# Shaping a minibinder against a desulfoferrodoxin family protein

The target is a desulfoferrodoxin family protein from Eubacteriales.

Target sequence: MNLYFCSHCGNVVTKLTDSGVPLICCGQPMTLLEPGSTDGAVEKHIPVVQQGNRWIILNIGSSPHPMTEAHSILWVLLETEHGFYLRHLSPGSDPQADFLLPCGESPIAAYACCNLHGLWKTTAISRSDTLC

Starting minibinder, 94 residues: FEEKGLAIIINEKKDELIVKAGDKEVRYSGWKVVNFEYFPSPDPNKITWYVALESKDGEILALRITRRLNKDGKLEVVIVDVFTGEAIKLPVDN

Predicted structure:
């Protein structure tokens, strides 16, 4: 999925239906975010995805990302065959999101947005078993 | 399931889950366990189990149950309601 950013106001948006017409925010075209394009540490930002039978677990970084007011993961997004799930994270919590999904819904990608280092993505899923 | 300071007991005939932290416990009566999964951690002091529970009315309770070291280096069990983020912390040692 494509995520767009306005550098002026900080809005992050996605097009549910993409007409091909550019998004305008604050008088200018929004920028398509490129995952992993900043100087952030890869081991702290790339989501790590574990899939079980009914559970999908996202940990942000193989080395846990900070979760302070000044430096945190703002939200994570789990993309599946059937749609996507947004989870907001708060400073002080673990950099982790847990999803209990219907049988037969497989993850495609996971995203994390750092307030300092932008968007990060993985398509690598560590699976244990076939669902259901 | 038992591992130093954490016991998870599923009584299917009574629709009951018991989570024990040392001599302390939390009991979920009237809830049928419909899913129970372990997720490994590279931290040898951290044990995490995920449990899905269903009531007679079809309500779902989703729990993350973790035994870990707290800031003082003492074992604790943390039970998190995955939907609300609410947590119960049970010290294993006093």
């Amino acid at each position: 999925m494509n995520l767009y950013f306005c550098s002026h106001c900080g809005n992050v948006v996605t097009k549910l239906t993409d007409s091909g017409v550019p998004l305008i925010c604050c008088g200018q075209p929004m920028t398509l975010l490129e995952p992993g394009s900043t100087d952030g540490a890869v081991e702290k930002h790339i989501p790590v995805v574990q899939q079980g039978n009914r559970w999908i677990i996202l940990n942000i970084g193989s080395s846990p990302h900070p979760m302070t007011e000044a430096h945190s993961i703002l939200w994570v997004l789990l993309e599946t065959e059937h749609g996507f799930y947004l989870r907001h994270l708060s400073p002080g919590s673990d950099p982790q999101a847990d999803f209990l999904l219907p049988c037969g819904e497989s993850p495609i990608a996971a995203y994390a947005c750092c307030n300092l280092h932008g968007l990060w993505k993985t398509t690598a899923i560590s699976r244990s078993d076939t669902l259901c | 399931f038992e591992e130093k300071g954490l016991a998870i007991i599923i009584n299917e005939k009574k629709d009951e889950l018991i989570v024990k932290a040392g001599d302390k416990e939390v009991r979920y009566s009237g809830w049928k366990v419909v899913n129970f999964e372990y997720f490994p951690s590279p931290d040898p002091n951290k044990i995490t189990w995920y449990v899905a529970l269903e009531s007679k009315d079809g309500e779902i309770l989703a729990l993350r149950i973790t035994r870990r070291l707290n800031k003082d280096g003492k074992l604790e069990v943390v039970i998190v309601d995955v939907f609300t983020g609410e947590a119960i912390k049970l010290p294993v040692d006093n």

The target site spans strand residues Q50, W55, I57, R87, Q96, D98 and L100, and loop residues G52, N53, R54 and D94. At the start, binder F39, Y50, A62 and V82 gather around target W55. Binder N35 and E37 engage the loop beside that tryptophan, while binder R64 forms a salt bridge with target D98.

Nothing here is measured in a lab: structures and outcomes alike are computed predictions. All substitutions are in the binder, and each variant is built on the best design so far.

## The N-terminus and the interface rim

The F1Q mutant is predicted to bind more avidly than the starting design. Neither residue makes a lasting target contact, so the interface does not explain the gain. F1Q is carried forward.

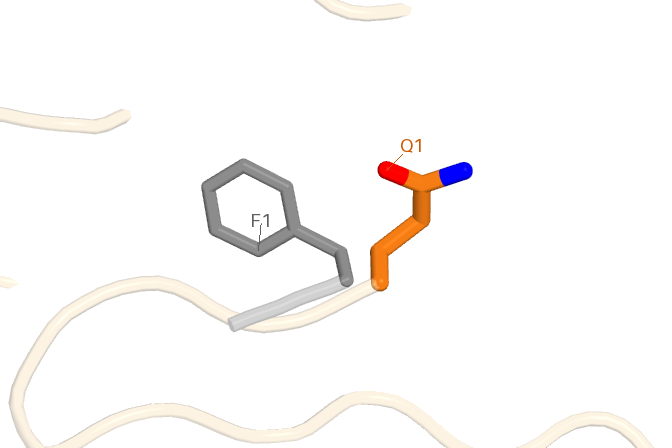
F1Q, with no target residue near enough to draw; close-ups show old side chains in gray, new ones in orange and target residues in blue. Only one of the repeated predictions is pictured each time, with dashes for its possible hydrogen bonds; a bond that most other predictions lack is treated as absent in the text.

Against the best design so far, F83N wins on predicted binding by a wide margin. The loop phenylalanine has no regular target partner, whereas asparagine grazes target R87, and binder A62 now also rests on target L100. A small polar residue here may let the neighboring surface settle closer. F83N is kept.

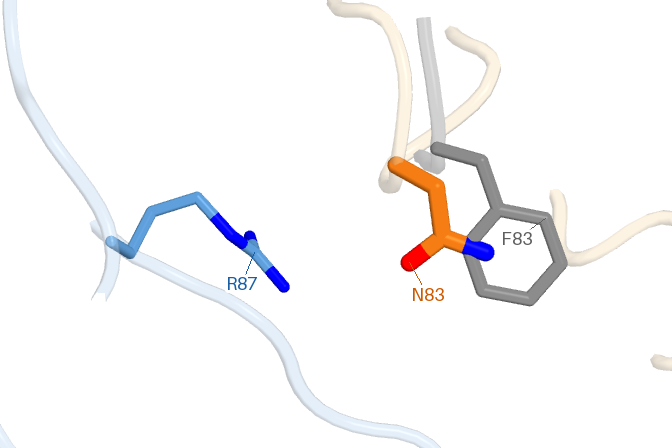
F83N beside target R87.

Between the best design so far and the V34E variant, neither is predicted to be the better binder. Valine only brushes target R54, and glutamate, despite its complementary charge, finds no stable contact. Valine stays.

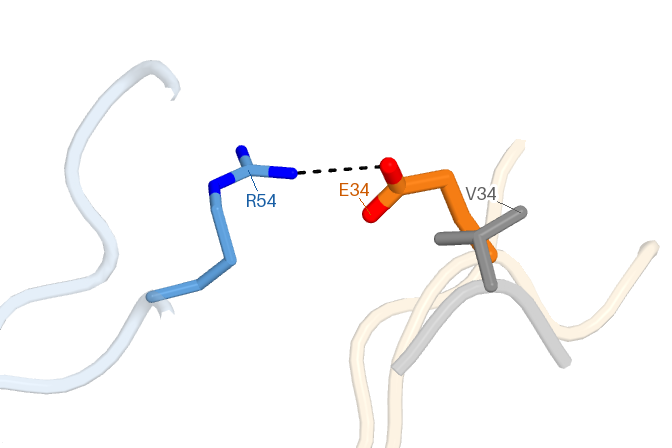
V34E beside target R54.

## Around target W55 and D98

The A62I variant, set against the best design so far, is predicted to be a far weaker binder. Alanine fits against target W55 and L100, while isoleucine leaves the binder without a reliable placement. The space probably suits a methyl group and cannot take a larger, branched chain. Alanine stays.

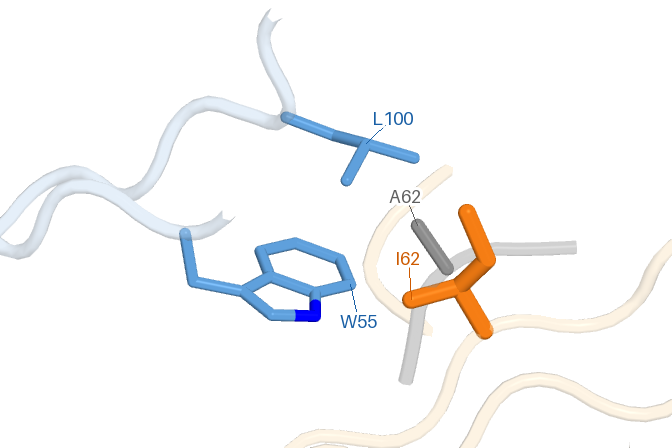
A62I with target W55 and L100.

V82K is expected to impair binding severely. Lysine still lies against target W55 and D98, and adds a salt bridge to the aspartate, while binder E37 gains a hydrogen bond to the backbone of target W55. However, position 82 loses its backbone hydrogen bond to target R87, binder Y50 its bond to target Q96, and binder A62 its contact with target L100. Accommodating lysine seems to cost more than the charge pair returns, and valine stays.

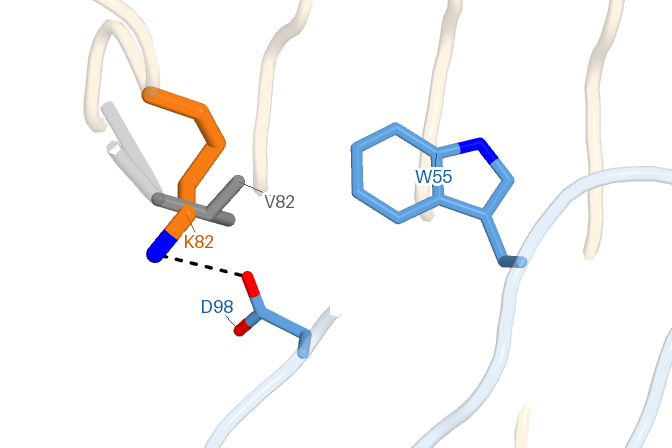
V82K with target W55 and D98.

## Binder strand 5 and outlying positions

Here is the call for E37S, P40K, K74E and I88F together: predicted binding is sharply down. Binder E37 lies along target G52, N53 and W55 and hydrogen-bonds to the backbone of target N53 and R54. The shorter serine bonds only to target N53, and binder F39 loses its packing against target Q50, G52 and W55. Binder position 40 trades a glancing contact with target Q50 for one with T130, while positions 74 and 88 have no lasting contact. A loosened grip on the loop is plausible, but no single substitution can be blamed. The set is dropped.

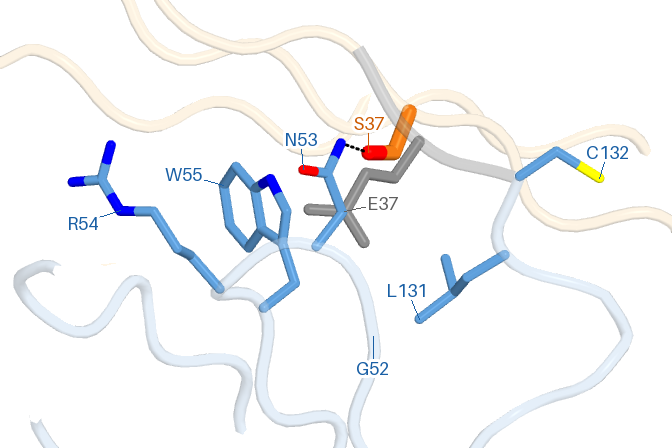
E37S with target G52, N53, R54 and W55.

The D72K mutant is expected to bind much as the best design so far does. Neither residue engages the target from this binder loop, which may be why reversing the charge matters little. Aspartate stays.

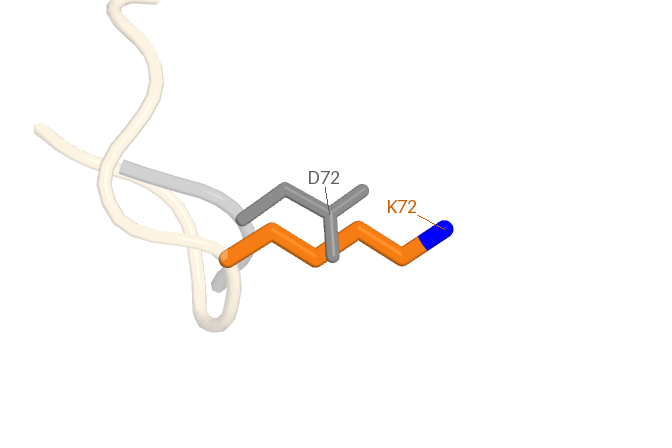
D72K, with no target residue close enough to show.

Against the best design so far, N35D loses on predicted binding. Like asparagine, aspartate leans on target R54 and hydrogen-bonds to target W55, and it even adds a bond to target N53. These contacts do not explain the loss, though a charged group generally pays more than an amide for shedding water. Asparagine stays.

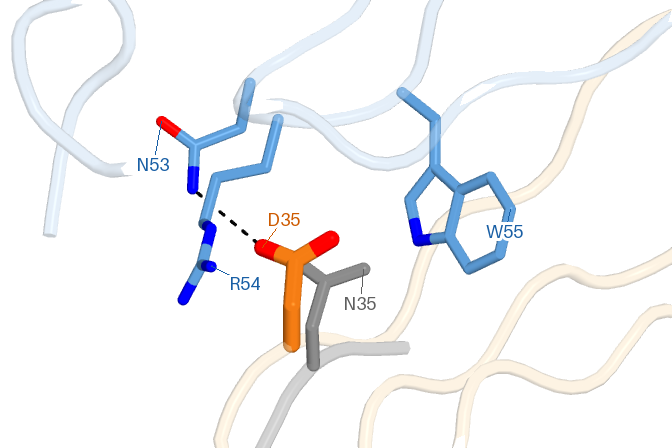
N35D with target N53, R54 and W55.

## The supporting strands

Between the best design so far and the variant with F36M, L63Y, T66S and V80F, the better predicted binder is the variant. Binder position 63 skims target W55 before and after, and the other three make no lasting target contact. The changes may adjust the strands that hold the contacting side chains, but their individual effects cannot be separated. All four are carried forward.

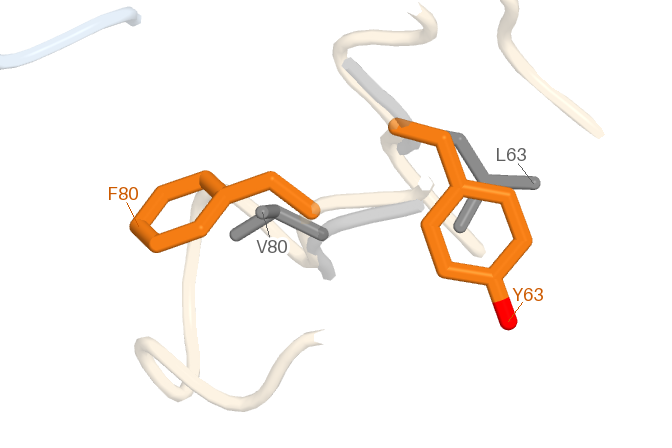
L63Y and V80F, with no target residue near enough to draw.

The V34E variant, set against this updated design, is predicted to be an equivalent binder. This time glutamate turns valine's faint contact with target R54 into a salt bridge. Water competes for charges at an interface rim, which may explain the tie with or without the bridge. Valine stays.

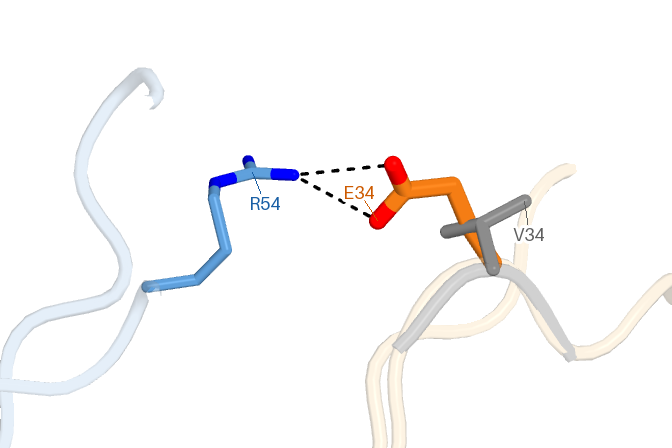
V34E with target R54.

Y28F is expected to make no real difference to binding. It removes a hydroxyl at a position where neither ring engages the target, and it is not kept.

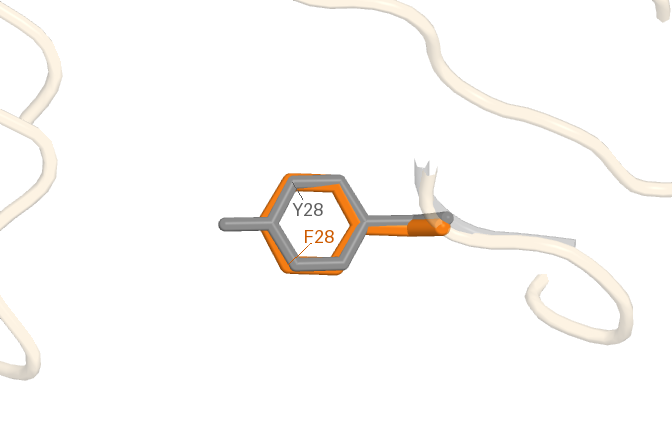
Y28F, with no target residue close enough to show.

## The target loop, binder strand 8 and position 82

Here is the call for E37D: predicted binding is far down. Aspartate keeps the charge, the packing against target N53 and W55, and the hydrogen bonds to the backbone of target N53 and R54. It also touches target G52 and bonds to the backbone of target W55, so missing contacts do not account for the result. Being one methylene shorter, it may reach these partners only with strained geometry. Glutamate stays.

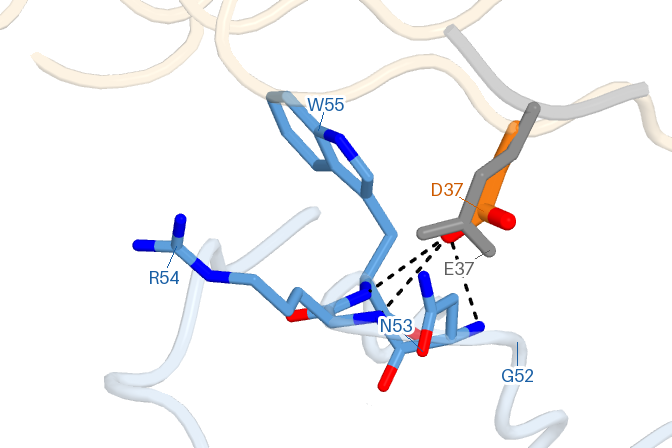
E37D with target G52, N53, R54 and W55.

The L75I mutant is predicted to bind about as well as the best design so far. The two side chains have similar size and hydrophobicity, and neither holds a target contact. Leucine stays.

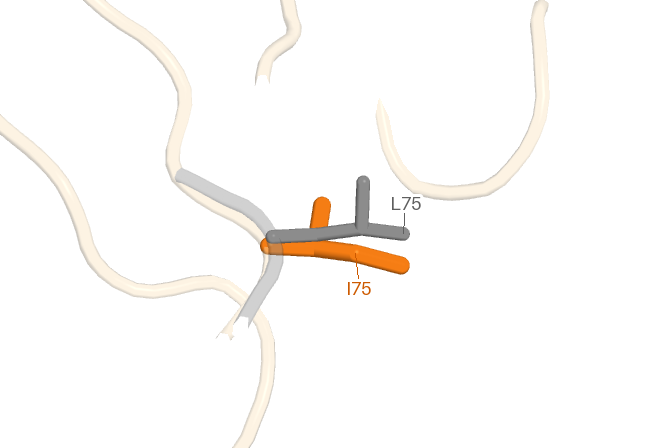
L75I, with no target residue near enough to draw.

Against the best design so far, V82K again loses heavily on predicted binding. The salt bridge to target D98 returns, but lysine also sits near the positive charge of target R87, and the backbone bond to that arginine disappears. Binder Y50 loses its bond to target Q96, and binder A52 and A62 both leave target L100. Repulsion may contribute, but disturbance of neighboring contacts is the explanation that fits both lysine variants. Valine stays.

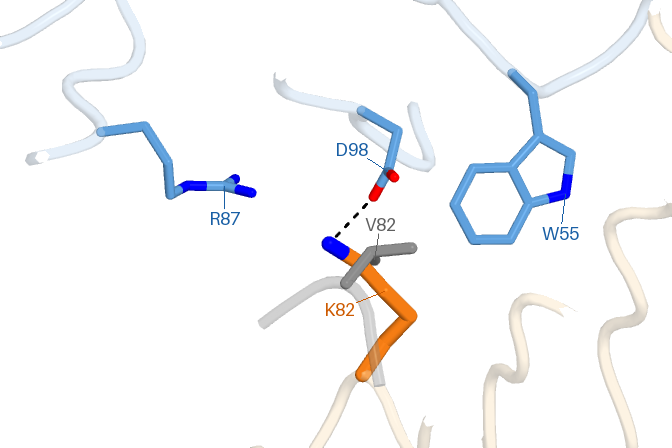
V82K with target W55, R87 and D98.

Between the best design so far and the E37V variant, the better predicted binder is the former, by far. Valine still meets target W55, but its side chain cannot hydrogen-bond to the loop backbone. Binder N35 also comes away from target R54, and binder F39 from target W55. Together with E37D, this suggests that the position needs both reach and a hydrogen-bond acceptor. Glutamate stays.

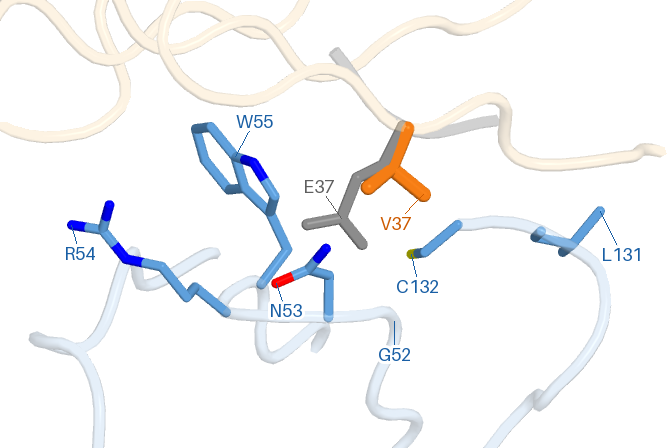
E37V with target G52, N53, R54 and W55.

## Across the binding face

The variant with E37M, F39Q, A52L and V82S, set against the best design so far, is predicted to be a much weaker binder. The whole pose shifts. Methionine lies against target Q51, G52, W55 and I57 without glutamate's hydrogen bonds, and glutamine leaves the phenylalanine's site for target N59 and Q96. Binder position 52 moves from target L100 to N53, and serine retains only target W55. Changing several anchors at once probably removes what holds the binder in register. None is kept.

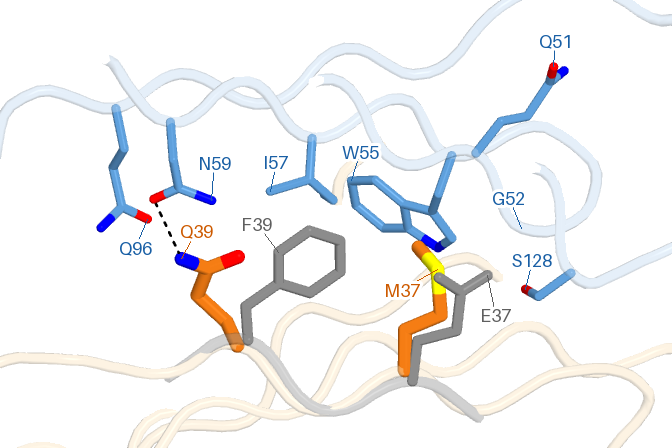
E37M and F39Q, with the old binder laid onto the new pose, near target Q51, G52, W55, I57, N59 and Q96.

V51L, A52L, I60V and V82I together are expected to impair binding greatly. Binder L51 still skims target W55 and binder L52 still meets target L100, but binder positions 60 and 62 lose touch with that target leucine. Binder I82 keeps valine's packing partners without the backbone bond to target R87. Each swap is hydrophobic for hydrophobic, yet three add bulk, which may crowd a close fit. The set is dropped, with no single cause isolated.

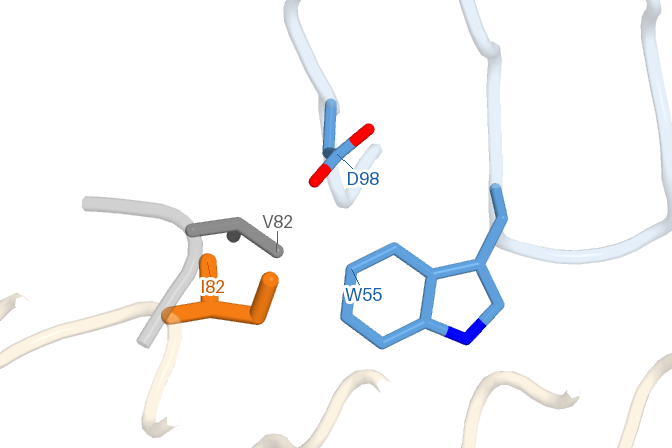
V82I with target W55 and D98.

Here is the call for E37A, F39W, Y50Q and A52G together: predicted binding is steeply down. No dependable pose emerges, so only the old contacts offer clues. The set removes the loop-binding carboxylate, enlarges a ring beside target W55 and I57, and deletes a methyl group touching target L100. It also replaces binder Y50, which combines aromatic packing with hydrogen bonds to target Q96 and D98. Any of these could contribute, and none is kept.

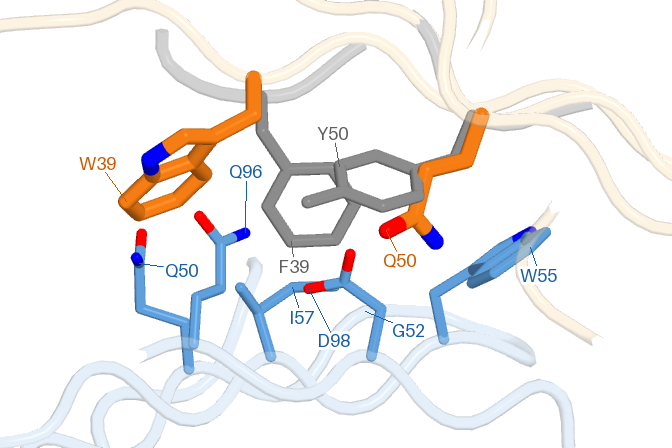
F39W and Y50Q, laid onto the earlier design's pose, with target Q50, G52, W55, I57, Q96 and D98.

## The whole interface

The best design overall carries F1Q, F36M, L63Y, T66S, V80F and F83N. It is predicted to bind far better than the start, with a confidently modelled interface.

Final sequence: QEEKGLAIIINEKKDELIVKAGDKEVRYSGWKVVNMEYFPSPDPNKITWYVALESKDGEILAYRISRRLNKDGKLEVVIFDVNTGEAIKLPVDN

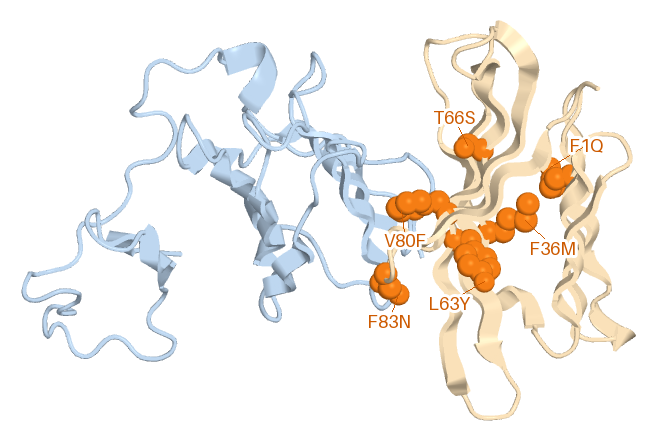
The final complex, with the target pale blue, the binder pale orange and side chains that differ from the start as orange spheres.

The predictions favor preserving the face that surrounds target W55, since the gains all come from its margins or beyond. Toward the target loop, they favor a neutral amide at binder position 35 and glutamate's full-length carboxylate at 37. Against target W55, they favor compact hydrophobic residues: alanine at binder position 62 and valine at 82. Nearby, asparagine is preferred to phenylalanine at 83.

The binder's aromatic F39 and Y50 and small A52 also carry the interface, though they are only changed in groups. Binder R64, never varied, pairs with target D98 and hydrogen-bonds to target Q96.

The predictions argue against extra bulk at binder position 62, lysine at 82, aspartate at 35, a shorter or nonpolar residue at 37, and replacing several contact residues at once. A new salt bridge is not enough to improve predicted binding here, especially when it displaces existing packing and hydrogen bonds.